# Side-chain changes in a minibinder against a Bacillota recombinase domain

The starting design is a 94-residue minibinder modelled against a resolvase/invertase-type recombinase catalytic domain-containing protein from Bacillota. Its fourth strand pairs with a target strand, while its helix lies across a target helix and the preceding loop. Structures and outcomes alike are computed, so a prediction, not an assay, decides each verdict.

Target: MRTVWLYSRSGRQSLSELSAQMTDLLEEAERRGYIVVGTSQDRHSGNSIHRVGLKLMVGEVRRGNAHIVMVWDLSRLSRDNSTLIRILNFLQDHGAVLVTAGTDLRYELSIRGVELPLRKRAAQKGRDVPW

Starting design: MKILTPKELIAVIENSKGERVSIYAQLVRFRKRRYLGIELFDEDGEPPVPRFYIPKGRPEAVRERIERVIDAVAEELDEPPKEVKLSELLEELE

Backbone model:
């Protein structure tokens, strides 16, 4: 019922730190009783595959297979508020929600000055990917 | 995380610029659930990101998920989708 995609993006952490982060997400998903339908991580770099994890997440949300996207905190998703709002609208338009494992999502949004509910017309434009 | 099988090469995708990604799969268990761990390596043999995990399911569902990984990599390499031979051993990951 409550299907989750576990996601993280970071720029400078080591692979061992990123792997531990994903283990923590898997543990938290288990604790919350979520059904994990996939995981992916991206790392900021100059290589050609720096967005594969994001593409996989977006695809499963679009297909209706992932209803929750869980990140540790908002910095693992985007540091740019414009991009964050587009992601939140994309999730909403596909019947999904964002949750955070290590922080209070509403508190993080308040610090960034992002208010809910969001209203963007991404679905009106027919766009699948908000970034 | 408990390793259940050796790693298996399942695909190699290379664009006209010589950029290459090799994709490996390995069955693992986390708690009471089995996952297929997917690793990507660039042309230097480096894993630029930690492995992805998808739940172990029926062979056709797993193949479909793997093909989506392949398509996402091909798109990032700016390579047209094409038939990619998957390891026959992938079906043995059941």
């Amino acid at each position: 019922m409550r299907t989750v995609w576990l996601y993280s993006r970071s720029g400078r952490q080591s692979l061992s730190e990123l792997s531990a982060q994903m283990t923590d997400l898997l543990e938290e998903a288990e604790r919350r009783g979520y059904i994990v339908v996939g995981t992916s991580q991206d790392r900021h770099s100059g290589n050609s595959i720096h967005r594969v994890g994001l593409k996989l997440m977006v695809g499963e949300v679009r297909r209706g297979n992932a209803h929750i996207v869980m990140v540790w905190d908002l910095s693992r998703l985007s540091r740019d508020n414009s991009t964050l709002i587009r992601i939140l609208n994309f999730l909403q338009d596909h019947g999904a929600v964002l949750v955070t494992a290590g922080t209070d999502l509403r508190y993080e949004l308040s610090i960034r000055g992002v208010e809910l509910p969001l209203r963007k017309r991404a679905a009106q434009k027919g766009r699948d990917v908000p970034w | 995380m408990k390793i259940l099988t050796p790693k298996e090469l399942i695909a190699v995708i290379e664009n006209s610029k010589g950029e290459r990604v090799s994709i490996y799969a390995q069955l693992v268990r986390f708690r009471k659930r089995r996952y297929l761990g997917i690793e990507l390596f660039d042309e230097d043999g480096e894993p630029p990101v930690p492995r992805f995990y998808i739940p172990k399911g029926r062979p056709e569902a797993v193949r479909e998920r793997i093909e989506r990984v392949i398509d996402a990599v091909a798109e990032e390499l700016d390579e047209p989708p094409k038939e990619v031979k998957l390891s026959e051993l992938l079906e043995e990951l059941e």

Each variant changes binder residues in the working design, the best one so far.

1. p.Arg68Asn and p.Val73Gly alter the helix, where Arg68 forms a salt bridge with target Glu60 and lies against Arg63, and Val73 touches target Val52. Predicted binding drops sharply, and no reliable pose emerges. Losing a charge pair and a nonpolar contact together may be responsible.

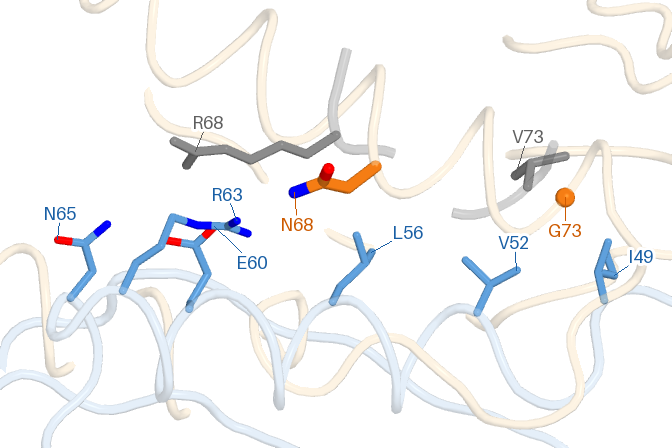
p.Arg68Asn and p.Val73Gly overlaid on the earlier pose, with old side chains gray, new ones orange, and target residues including Val52, Glu60 and Arg63 blue. Here and below, any dashes link polar atoms that lie close in one sampled model; the discussion ignores those that don't recur across predictions.

2. p.Arg31Val removes a loop salt bridge to target Glu27, and p.Val73Pro replaces the contact with target Val52. This variant is expected to bind far less tightly than the working design. Its placement is uncertain; proline may distort the helix, although the lost charge could also matter.

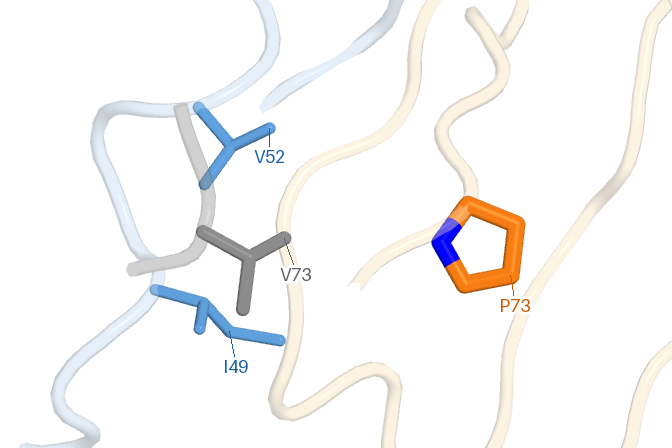
p.Val73Pro overlaid on the earlier pose, near target Ile49 and Val52.

3. p.Phe30Ile changes a second-strand ring lying on target Leu26 and Glu27. p.Glu76Asp shortens a helix residue that touches target Arg51 and Val52 and pairs with Lys55. The prediction classes the pair as strongly affinity-reducing. Ile30 keeps only Leu26, while Asp76 meets target Ile49, Val52 and the His50 backbone. The missing Lys55 bridge may contribute.

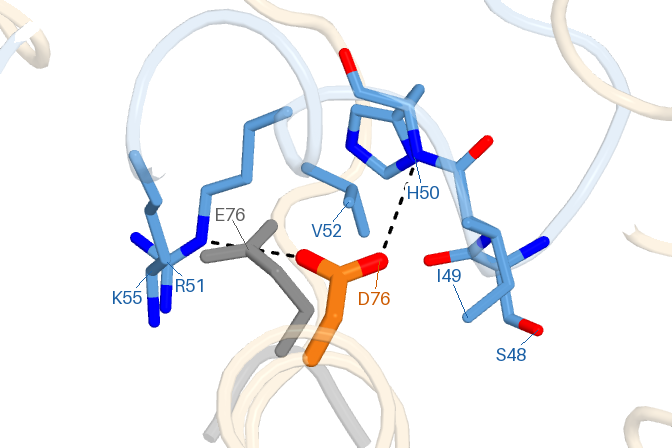
p.Glu76Asp near target Ile49, His50, Val52 and Lys55.

4. p.Val49Met alters a fourth-strand contact with target Asp42 and Arg43. p.Arg65Ser removes the helix's bonds to target Glu60 and the Val37 backbone. Computed binding comes out much weaker. Met49 reaches target Leu18, Gln41 and Arg43, but Ser65 holds nothing steadily, so the new packing may not repay the lost polar bonds.

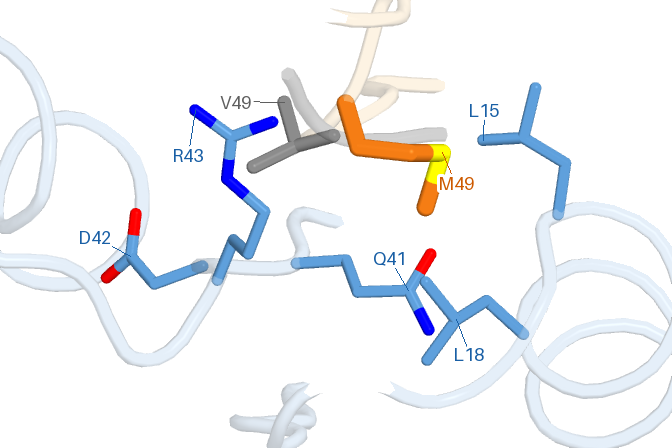
p.Val49Met near target Leu18, Gln41 and Arg43.

5. p.Pro48Tyr replaces a loop residue that touches target Ile49 and bonds through its backbone to Arg43, while p.Glu76Asp again shortens the partner of target Lys55. Per the model, recognition is probably severely impaired. Both new residues meet target His50 and Val52, and the Lys55 bridge survives. The likelier cost is the lost Arg43 bond and the packing around target Ile49.

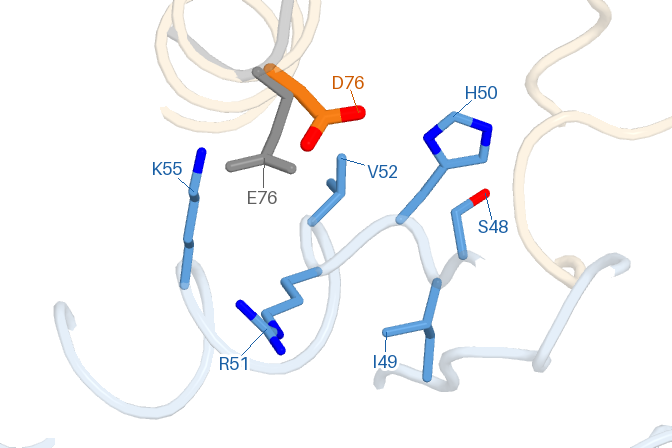
p.Glu76Asp near target His50, Val52 and Lys55.

6. p.Phe52Arg replaces a fourth-strand ring resting on target Ser40, Gln41, Val52, Gly53 and Leu56. p.Leu77Asn changes a helix residue that grazes target Ser48. Predicted binding falls steeply, leaving no dependable pose. A charge probably suits the largely nonpolar site around the ring poorly.

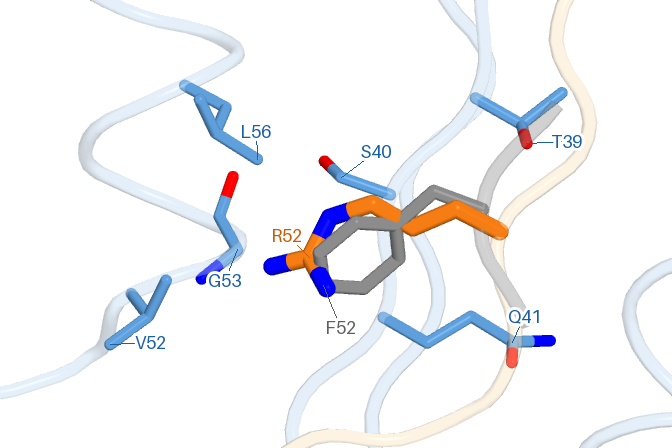
p.Phe52Arg near target Ser40, Val52 and Leu56.

7. p.Arg68Gln neutralizes the partner of target Glu60, and p.Ala72Trp enlarges a helix residue touching target Lys55. The variant is predicted to bind far less tightly. No clear pose forms, possibly because tryptophan crowds the helices while the salt bridge is lost.

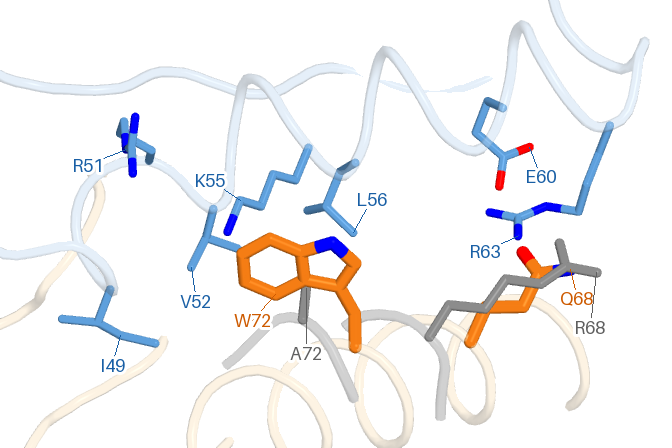
p.Ala72Trp and p.Arg68Gln near target Lys55, Glu60 and Arg63.

8. p.Phe30Tyr adds a hydroxyl beside target Leu26 and Glu27. p.Tyr53Phe removes one from the fourth-strand residue that packs and pairs with target Thr39. The computed effect is strongly affinity-reducing. Tyr30 keeps only Leu26, and Phe53 keeps its backbone bonds but not its packing. These modest differences do not explain so large a drop.

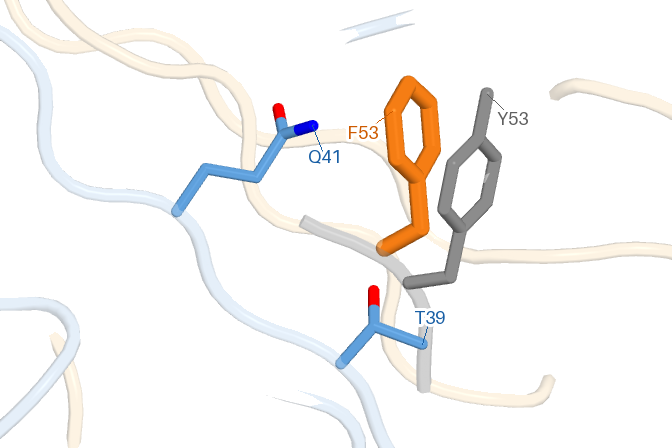
p.Tyr53Phe near target Thr39 and Gln41.

9. p.Tyr53Phe, at the target Thr39 pairing, now accompanies p.Arg68Lys, at the Glu60 bridge. Modelled binding comes out much weaker. Phe53 holds Thr39 and adds target Met22, but Lys68 loses Glu60 while staying near the like-charged Arg63. Positive charge alone appears insufficient, although the missing hydroxyl may share the cost.

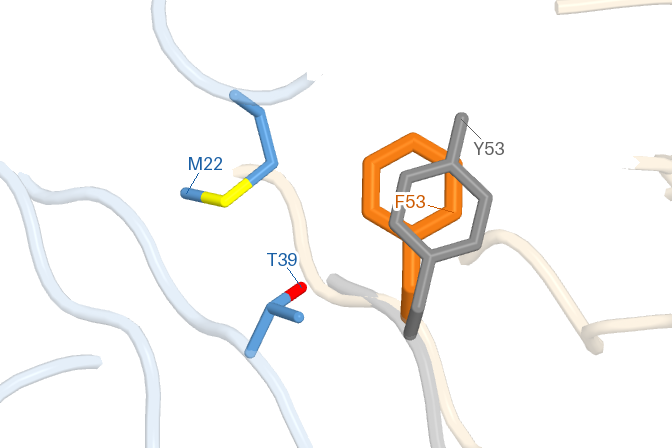
p.Tyr53Phe near target Met22 and Thr39.

10. p.Pro50Tyr enlarges a fourth-strand residue touching target Leu15, Leu18 and Gln41. p.Arg65Gln replaces a partner of target Glu60 and Val37. The model suggests greatly impaired recognition. Tyr50 lies instead against target Asp42, Ile49 and His50, and Gln65 only brushes Val37. Either the relocated bulk or the lost bridge could be responsible.

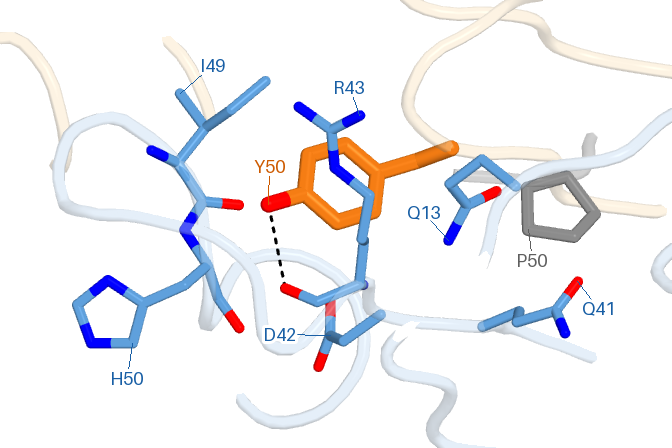
p.Pro50Tyr near target Asp42, Ile49 and His50, with the earlier binder overlaid on the new pose.

11. p.Leu40Ala trims a third-strand contact with target Ile49, and p.Val69Ile enlarges a helix contact with target Leu56. Predicted binding goes far down, without a trustworthy pose. A cavity or crowding is plausible, but the cause is unresolved.

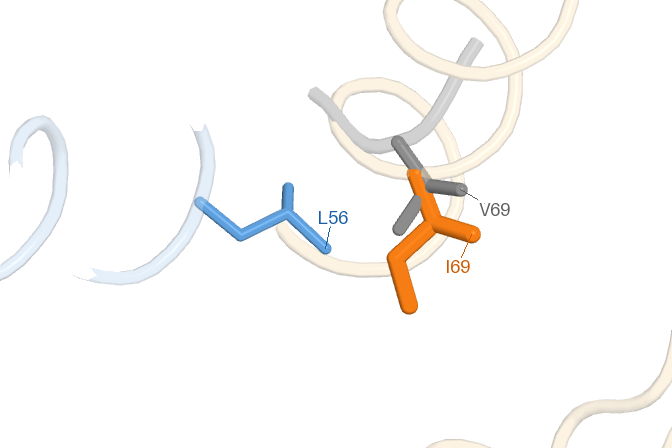
p.Val69Ile beside target Leu56.

12. p.Phe30His changes the ring on target Leu26 and Glu27, and p.Pro50Ala the residue on target Leu15, Leu18 and Gln41. This variant is expected to bind more tightly and becomes the working design. His30 keeps Leu26, and Ala50 only skims target Gln41 and Asp42, but binder Pro47 and Val49 gain backbone bonds to target Arg43. Removing proline may let the strand pair more fully, though neither change is tested alone.

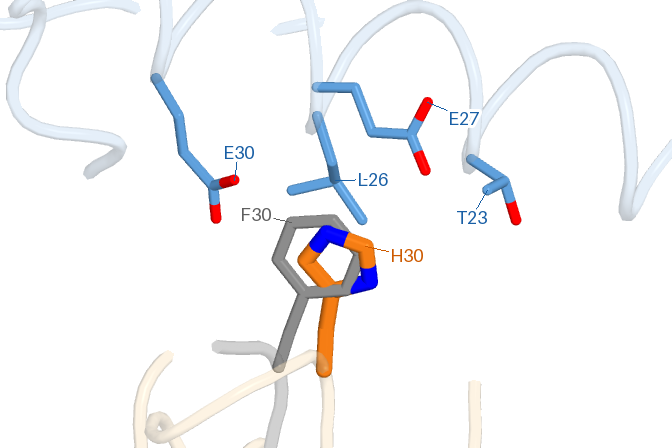
p.Phe30His near target Leu26, Glu27 and Glu30.

13. p.Phe52Trp enlarges the ring on target Ser40, Val52, Gly53 and Leu56, and p.Pro55Val replaces a fourth-strand contact with target Val37. The prediction is affinity-reducing. Trp52 touches target Trp5 and Leu56, and Val55 adds a backbone bond to Val37. Binder Tyr53, however, loses its packing and a bond to target Thr39, suggesting that extra bulk disturbs the pairing.

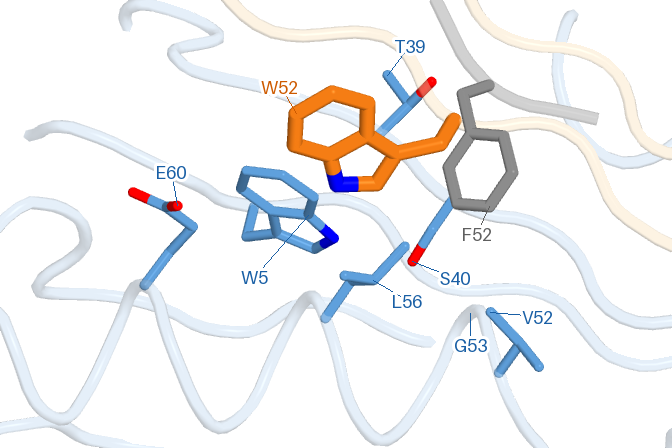
p.Phe52Trp near target Trp5, Thr39 and Leu56.

14. p.Arg68Ser shortens the residue meeting target Glu60 and Arg63, and p.Val69Met lengthens the one on target Leu56. Computed binding comes out weaker. The pose shifts, with Ser68 scarcely reaching Arg63 and Met69 scarcely reaching Leu56. The original pair probably helps seat the helix.

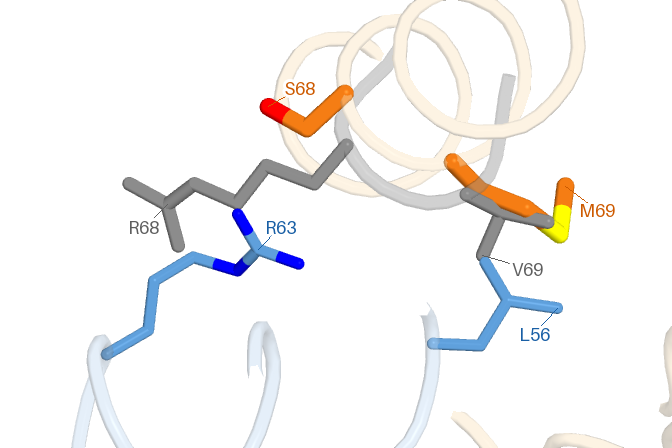
p.Arg68Ser and p.Val69Met near target Leu56 and Arg63, with the earlier binder overlaid on the new pose.

15. p.Phe52Ile replaces the ring on target Ser40, Val52, Gly53 and Leu56. p.Leu77Met changes a helix residue that now lies on target Ile49. Per the model, recognition probably improves, and both changes are carried forward. Ile52 keeps Ser40 and Leu56, and Met77 keeps Ile49. No added contact explains the gain; compact, strand-favoring isoleucine or flexible methionine may simply fit better.

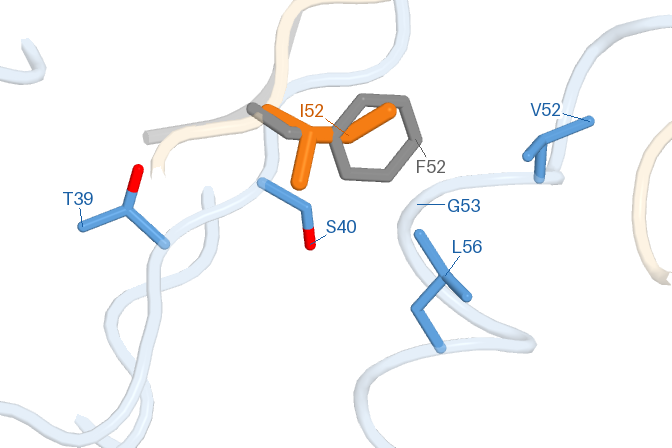
p.Phe52Ile near target Ser40 and Leu56.

16. p.Val49Met changes a residue now paired with target Arg43 and touching Ser45 and Ile49. p.Leu86Ile alters a loop with no stable target contact at that position. Predicted binding goes down. Ile86 stays off the interface, Met49 loses Ser45, and binder Arg51 loses target Leu15. Valine may support this strand better.

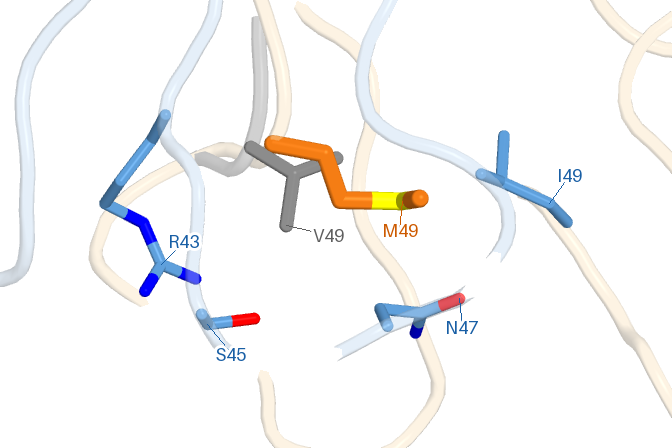
p.Val49Met near target Arg43, Ser45 and Ile49.

17. p.His30Arg replaces the contact with target Leu26, and p.Glu46Pro changes a loop residue without a lasting target partner. The variant is expected to bind far less tightly. Arg30 bonds instead to the target Val36 backbone, Pro46 grazes target Leu15 and Arg43, and binder Arg31 loses its bridge to target Glu27. Disruption of the Leu26–Glu27 patch is a plausible cause.

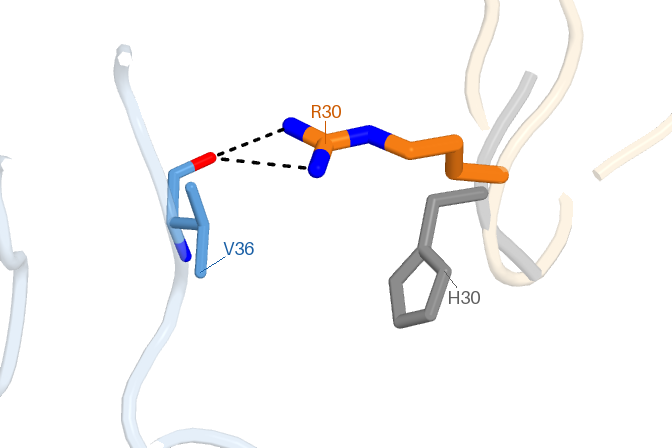
p.His30Arg beside target Val36, with the earlier binder overlaid on the new pose.

The best design overall is variant 15, carrying p.Phe30His, p.Pro50Ala, p.Phe52Ile and p.Leu77Met. Its interface is modelled confidently, and its predicted binding far exceeds that of the start.

Final design: MKILTPKELIAVIENSKGERVSIYAQLVRHRKRRYLGIELFDEDGEPPVARIYIPKGRPEAVRERIERVIDAVAEEMDEPPKEVKLSELLEELE

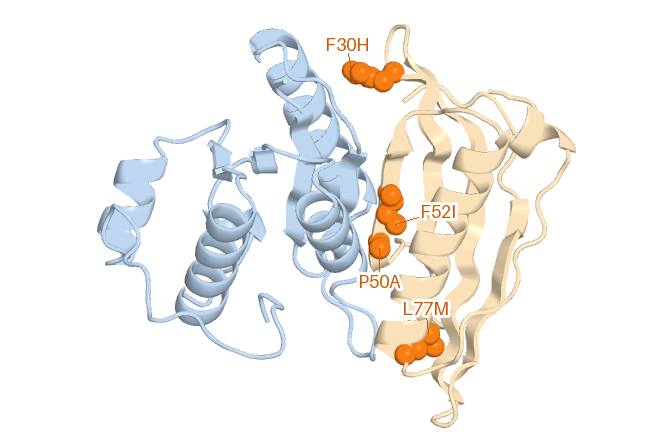
The final complex, with the target pale blue, the binder pale orange and the changed side chains as orange spheres.

The predictions favor extended backbone pairing, with binder Val49, Arg51 and Tyr53 meeting target Arg43, Gln41 and Thr39. They favor a small residue at binder position 50 and a compact nonpolar one at 52. Binder Val21, Val69, Val73 and Met77 supply nonpolar cover for target Ile49, Val52 and Leu56, while His30 rests on target Leu26. Long charged side chains complete the interface: binder Arg31 pairs with target Glu27 and Glu30, binder Arg68 with target Glu60, and binder Glu75 with target Lys55, beside which binder Glu76 also packs.

Because all changes come in pairs, individual preferences remain inferences. With that limit, the predictions disfavor replacing binder Arg68, shortening Glu76, or removing the Tyr53 hydroxyl. They also disfavor methionine at binder position 49, tryptophan or arginine at 52, and glycine or proline at helix position 73.